The target is a RidA family protein from the Terrabacteria group, and the binder, an 81-residue minibinder, covers a surface formed by two helical stretches and a short loop.

Target sequence, possibly a single domain: MKECIGQKPRVPYSAAVKAGGFIFVSGQLPTDANGAVQGGIREQTALCLDKVKAILEEAGSSMDKVVKTTVYITDKADFAAMNEVYVQYFPENRPSRACVVAGLVIDAKIEIEAVALQ

Starting binder: GLSPAERRERLRALRERLAKLQQYLRWGEKLEKKTEVELAELEAAADPEAEDVRAMLEADREEMAIYRGKIAETRRQIRAQ

A model of the two together, with the target as the first chain:
Amino acid sequence: MKECIGQKPRVPYSAAVKAGGFIFVSGQLPTDANGAVQGGIREQTALCLDKVKAILEEAGSSMDKVVKTTVYITDKADFAAMNEVYVQYFPENRPSRACVVAGLVIDAKIEIEAVALQ
Amino acid sequence: GLSPAERRERLRALRERLAKLQQYLRWGEKLEKKTEVELAELEAAADPEAEDVRAMLEADREEMAIYRGKIAETRRQIRAQ
């Protein structure tokens, strides 16, 4: 069965879903508490990953249980700088990853989704 | 006015922000040096990858300019405490 985490009336998705021994974390955008996007790729990467971390912790899991990430960046020129921040969150037993260039639905440089074990 | 406790908390937050920006600037400077070497090699070889590497170098330099501005502003805020 599935358990939805972080549903809100005006948002058409859950922050995460627990199912089949996994936690599926919705793509995180680097918006601050006021909904604004600020800073460059390094700051935006950190904020996305901090949000993934917070959602996993709320769900009773942790970053070291992440098995898969998908990273969407809007410009391949940002790939190396993104990686400098990314590796700080996965120092050991790194998850599998896809990283692709794509347009995003807001004016941001990056979006990150994750799958973790429960 | 801030209470003494609120002022200490704000100062700690400002110093933490400064340290992070300085770290990003140091990483960006290291990336710039590596990228400059790679770009020179690709250009000498007339390799079409040079265009992508030049774009990466330019993006990194733009971010570093932003970090330098934010560092200066954060230092001013610390001094105003």

On the target, the loop Gln38–Gly39–Gly40 leads into a helix bearing Ile41, Arg42 and Glu43. The other stretch runs from Lys76 past Ala77, Ala80 and Ala81 to Glu84, Val85 and Gln88. Every change below is made in the binder. All structures and effects on binding are computed, with nothing measured experimentally.

## Positions 60 and 70

Q: What do aspartate 60 to asparagine and lysine 70 to methionine do in helix 2?

A: Together they are predicted to be neutral, so the starting design stays. Asn60 trades a salt bridge with target Arg42 for a hydrogen bond. Met70 leaves target Glu43 for Gly39, while binder Arg17 pairs with Glu43, perhaps compensating.

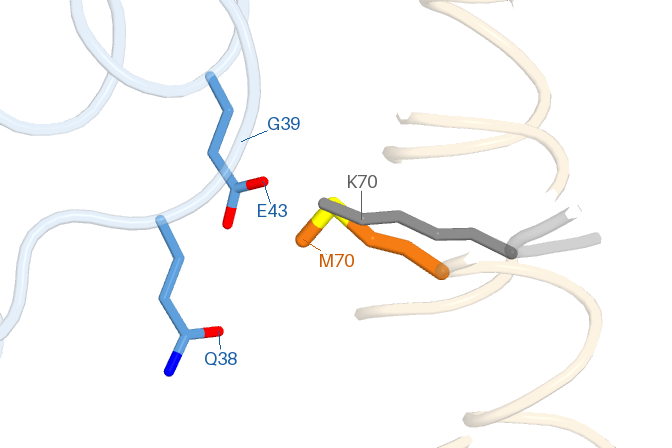
Lysine 70 to methionine near target Gln38, Gly39 and Glu43, with the old side chain gray, the new orange and the target blue. The close-ups each come from a single predicted structure, whose polar contacts are dashed; the text counts only contacts that most of the models share.

## Positions 24 and 28

Q: How do tyrosine 24 to tryptophan and glycine 28 to isoleucine fare in helix 1?

A: The mutant ranks far lower, with no reliable placement. Tyr24 lay against target Arg42 and Glu43, and Gly28 grazed Arg42. Either enlargement could crowd that arginine.

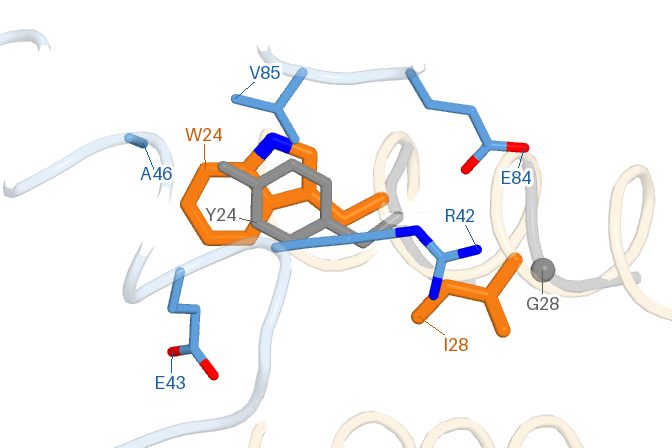
Tyrosine 24 to tryptophan and glycine 28 to isoleucine, overlaid on the earlier pose near target Arg42 and Glu43.

## Position 27

Q: What about tryptophan 27 to methionine?

A: The ranking is essentially unchanged, and the change is not kept. The ring covered target Glu84, Val85 and Gln88, whereas methionine rests on Arg42 and Glu84. Binder Leu31 and Ala59 gain contact with target Ala81 and Ala77, possibly offsetting the loss.

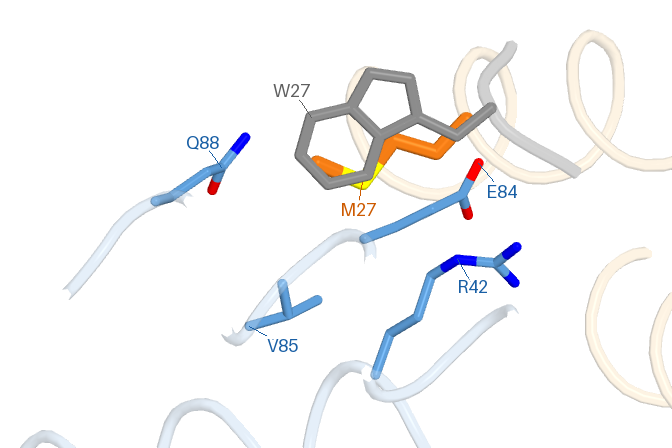
Tryptophan 27 to methionine beside target Arg42, Glu84, Val85 and Gln88.

## Position 56

Q: What follows from methionine 56 to valine in helix 2?

A: The modelled interface improves, making this the running best. Both side chains touch target Ala77. Binder Tyr67 gains contact with target Glu43, but binder Glu63 loses its salt bridge to Arg42, so the contacts offer no clear explanation.

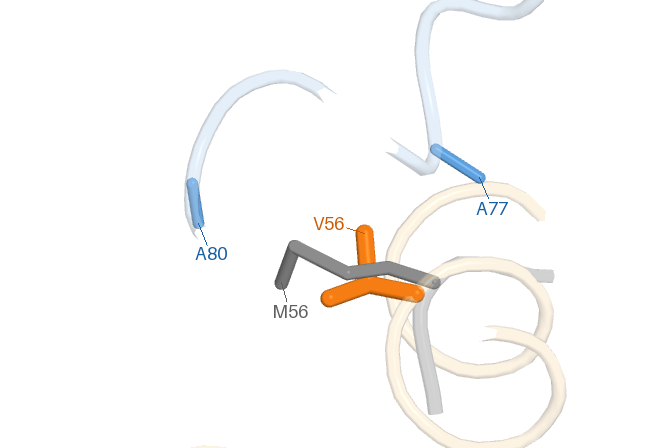
Methionine 56 to valine near target Ala77 and Ala80.

## Positions 27 and 63

Q: Suppose tryptophan 27 to methionine comes with glutamate 63 to aspartate?

A: This mutant is superior by the score, and both changes carry forward. Met27 again meets target Arg42 and Glu84. Asp63 keeps the hydrogen bond to target Ile41's backbone and restores the Arg42 salt bridge. The shorter acid may fit better, though it is never tested alone.

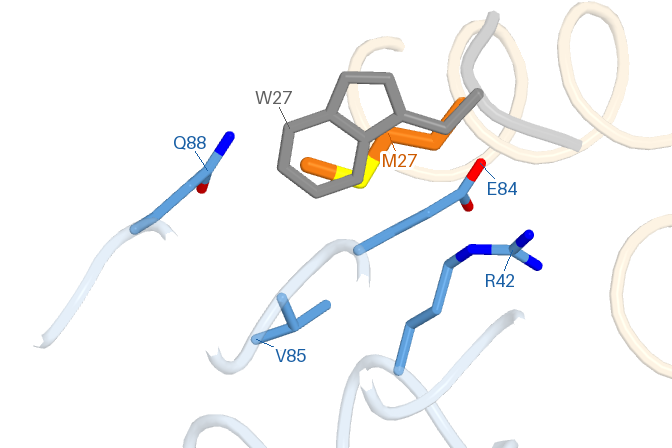
Tryptophan 27 to methionine among target Arg42, Glu84, Val85 and Gln88.

## Positions 27 and 56

Q: How about methionine 27 to tyrosine with valine 56 to isoleucine?

A: By the model, binding is much less likely, and no dependable pose emerges. Met27 lay on target Arg42 and Glu84, while Val56 skimmed Ala77 and Ala80. Size alone is a poor explanation, since both positions have held large residues.

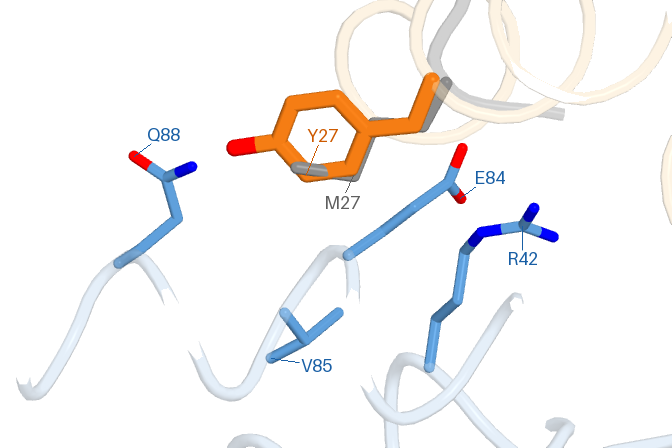
Methionine 27 to tyrosine near target Arg42, Glu84, Val85 and Gln88.

## Positions 21 and 35

Q: What comes of leucine 21 to histidine and threonine 35 to valine in helix 1?

A: The pair is predicted to be beneficial and joins the running best. Leu21 hardly reached target Glu43, whereas histidine hydrogen-bonds to it, although binder Lys70 loses its bridge there. Binder Gln23 gains a hydrogen bond to target Gln88. Neither residue at 35 holds a steady contact, so histidine is the plausible, unproven contributor.

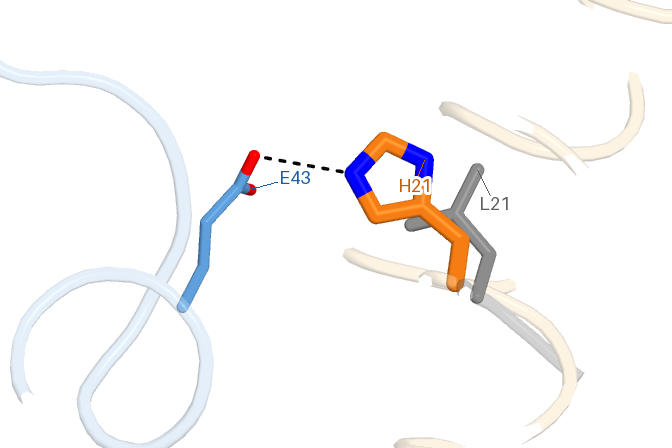
Leucine 21 to histidine beside target Glu43.

## Position 63

Q: What happens with aspartate 63 to phenylalanine?

A: The modelled interface deteriorates sharply, leaving the pose uncertain. Aspartate sat against target Gly40 and Ile41, hydrogen-bonding to the latter's backbone and pairing with Arg42. A bulky nonpolar ring can supply neither polar interaction.

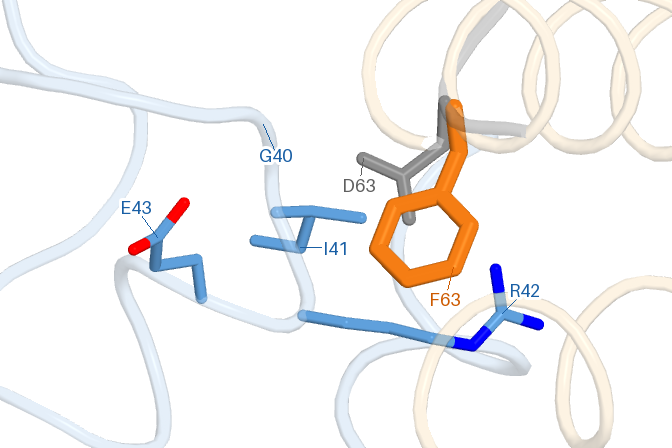
Aspartate 63 to phenylalanine, overlaid on the earlier pose at target Gly40, Ile41, Arg42 and Glu43.

## Positions 21 and 67

Q: Where do histidine 21 to asparagine and tyrosine 67 to tryptophan lead?

A: The mutant is far inferior by the score and cannot be placed confidently. His21 bonded to target Glu43, and Tyr67 to the backbone of Gly40, Arg42 and Glu43. Losing tyrosine's hydroxyl may matter, but the two changes are not separated.

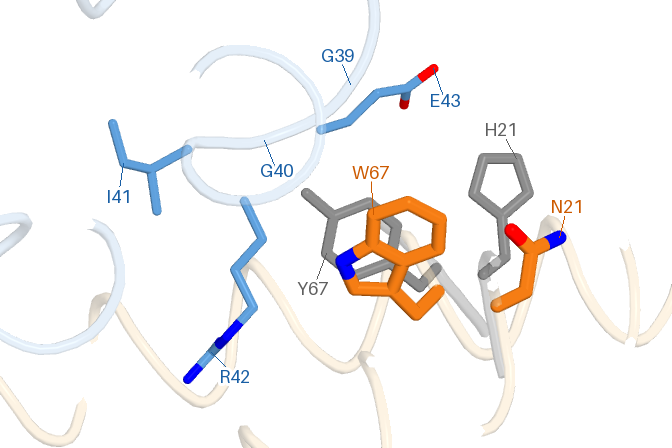
Tyrosine 67 to tryptophan and histidine 21 to asparagine around target Gly40, Arg42 and Glu43.

## Position 27

Q: What is the effect of methionine 27 to arginine?

A: It is predicted to be strongly deleterious. Methionine nestled against target Arg42, Glu84 and Val85, while arginine only brushes the first two and forms no salt bridge. The spot seems to want nonpolar contact despite its charged neighbours.

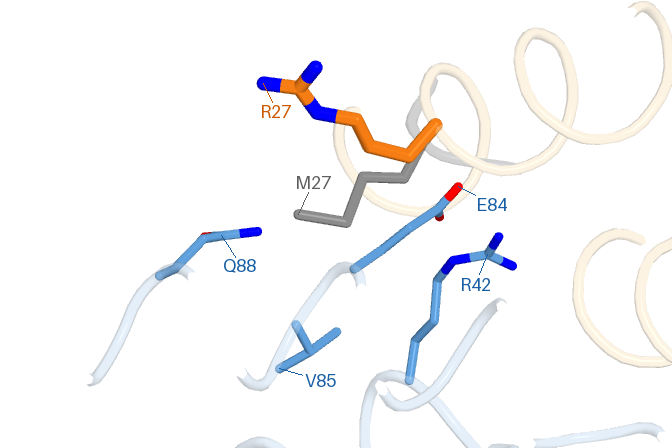
Methionine 27 to arginine facing target Arg42, Glu84, Val85 and Gln88.

## Positions 21 and 52

Q: And histidine 21 to glutamate with aspartate 52 to phenylalanine?

A: The ranking falls steeply. Glu21 loses the hydrogen bond to target Glu43, perhaps repelled by its like charge. Phe52, in helix 2, leans on target Lys76 where aspartate made a salt bridge. Either loss could be responsible.

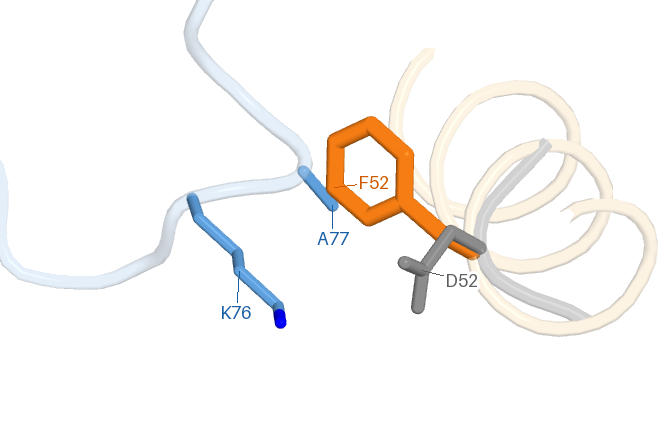
Aspartate 52 to phenylalanine by target Lys76 and Ala77.

## Positions 27 and 60

Q: How do methionine 27 to aspartate and aspartate 60 to threonine compare?

A: This mutant is less likely to bind, by the model. Asp27 leaves target Val85 and scarcely reaches Arg42 and Glu84. Thr60 gives up the Arg42 salt bridge with no steady replacement. Both plausibly loosen the hold on that arginine.

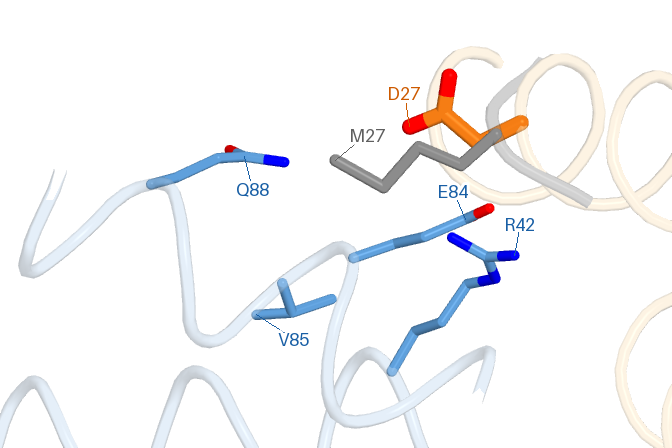
Methionine 27 to aspartate near target Arg42, Glu84, Val85 and Gln88.

## Positions 28 and 66

Q: What about glycine 28 to glutamine plus isoleucine 66 to tyrosine?

A: They rank far below the running best, without a trustworthy pose. Gly28 grazed target Arg42 and Glu84, and Ile66 rested on Gly39. Added bulk at either could push the surfaces apart.

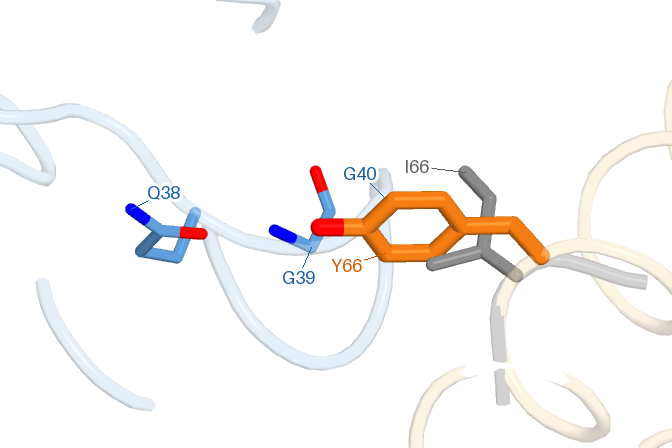
Isoleucine 66 to tyrosine, overlaid on the earlier pose by target Gln38, Gly39 and Gly40.

## Positions 31 and 66

Q: What results from leucine 31 to alanine and isoleucine 66 to alanine?

A: Predicted binding becomes far less likely, with no settled placement. Leu31 covered target Ala80, Ala81 and Glu84, and Ile66 covered Gly39. Alanines are probably too short to fill these spaces, though which matters more is unknown.

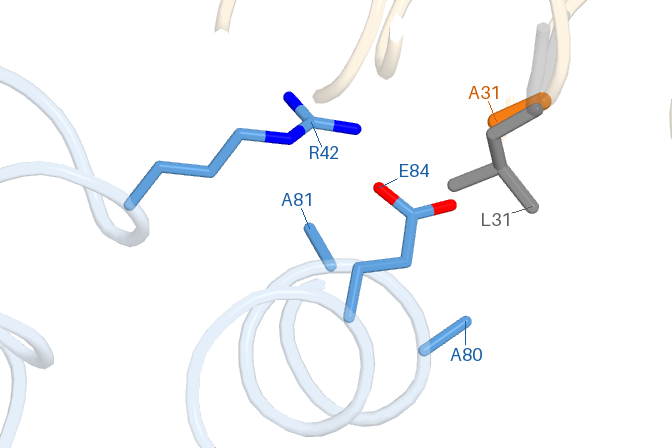
Leucine 31 to alanine near target Arg42, Ala80, Ala81 and Glu84.

## Position 60

Q: How does aspartate 60 to leucine fare?

A: It is much inferior by the score, and the pose is unresolved. The salt bridge to target Arg42 goes. Asparagine, which still hydrogen-bonded there, was tolerated in an earlier pair, so a polar partner may matter more than charge itself.

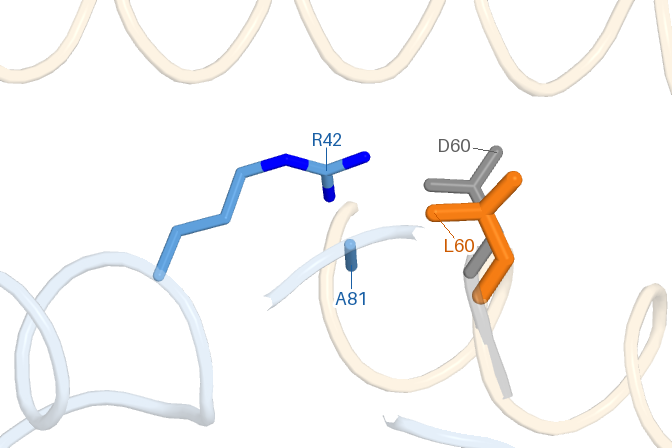
Aspartate 60 to leucine, overlaid on the earlier pose near target Arg42 and Ala81.

## Positions 23 and 59

Q: What do glutamine 23 to leucine and alanine 59 to tryptophan bring?

A: The modelled interface deteriorates severely, yielding no convincing arrangement. Leucine cannot make Gln23's hydrogen bond to target Gln88, and tryptophan may not fit where Ala59 met target Ala77. Neither is tested alone.

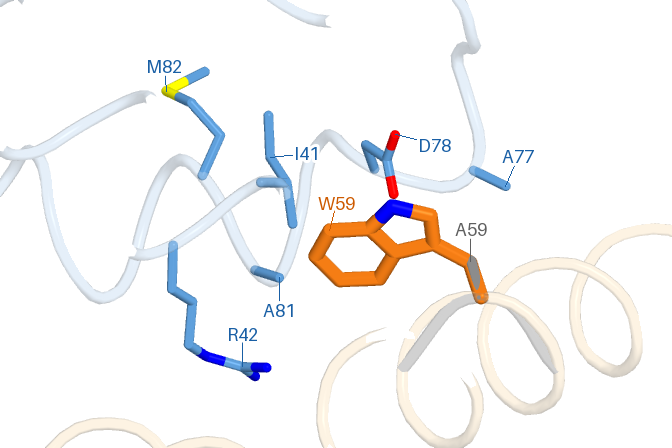
Alanine 59 to tryptophan, overlaid on the earlier pose near target Ala77, Asp78 and Ala81.

## Position 28

Q: What does glycine 28 to glutamine do by itself?

A: The mutant ranks far lower and has no reliable pose. This change suffices for a drop like the one seen with Tyr66. Glycine's light contact with target Arg42 and Glu84 may conceal a very tight space.

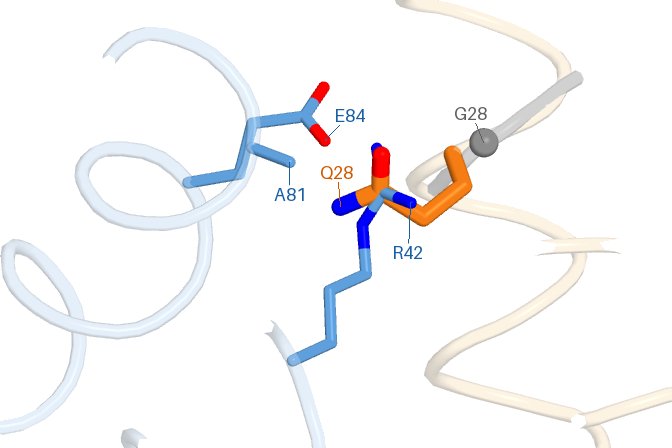
Glycine 28 to glutamine, overlaid on the earlier pose by target Arg42, Ala81 and Glu84.

## Position 28

Q: And glycine 28 to arginine?

A: This is predicted to be highly deleterious, again without a credible placement. Arginine could in principle pair with target Glu84, but would also approach Arg42. Crowding is an inference that fits isoleucine, glutamine and arginine alike.

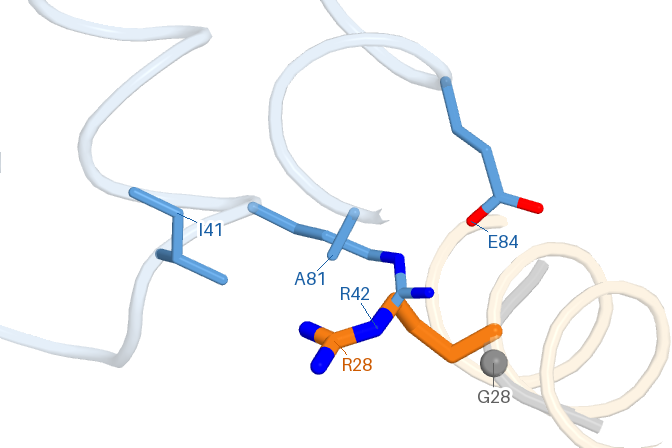
Glycine 28 to arginine, overlaid on the earlier pose near target Ile41, Arg42, Ala81 and Glu84.

## What the target wants

The overall best carries His21, Met27, Val35, Val56 and Asp63, and ranks far above the start, with a confidently predicted interface.

Final binder: GLSPAERRERLRALRERLAKHQQYLRMGEKLEKKVEVELAELEAAADPEAEDVRAVLEADREDMAIYRGKIAETRRQIRAQ

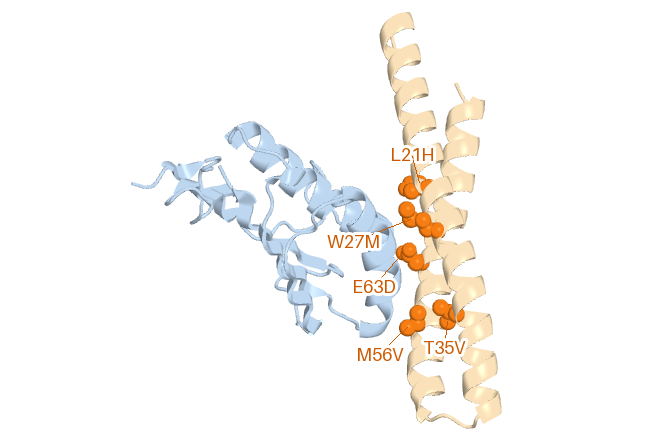
The final complex, with target pale blue, binder pale orange and changed side chains as orange spheres.

The predictions favor polar partners around target Arg42: binder Asp60 and Asp63 pair with it, while Asp63 and Tyr67 hydrogen-bond to the nearby backbone and Tyr24 lies alongside. At the edges, binder His21, Gln23 and Asp52 meet target Glu43, Gln88 and Lys76, though their individual worth is untested.

They also favor nonpolar cover, with binder Met27 over target Arg42, Glu84 and Val85, Leu31 over Ala80 and Ala81, and Ile66 on Gly39. Valine is preferred to methionine at binder position 56, and glycine to everything tried at 28. The clearest things to avoid in the binder are bulk at 28, nonpolar replacements for the acids at 60 and 63, and charge at 27. Paired changes also suggest caution about enlarging Ala59 or trimming Leu31 and Ile66.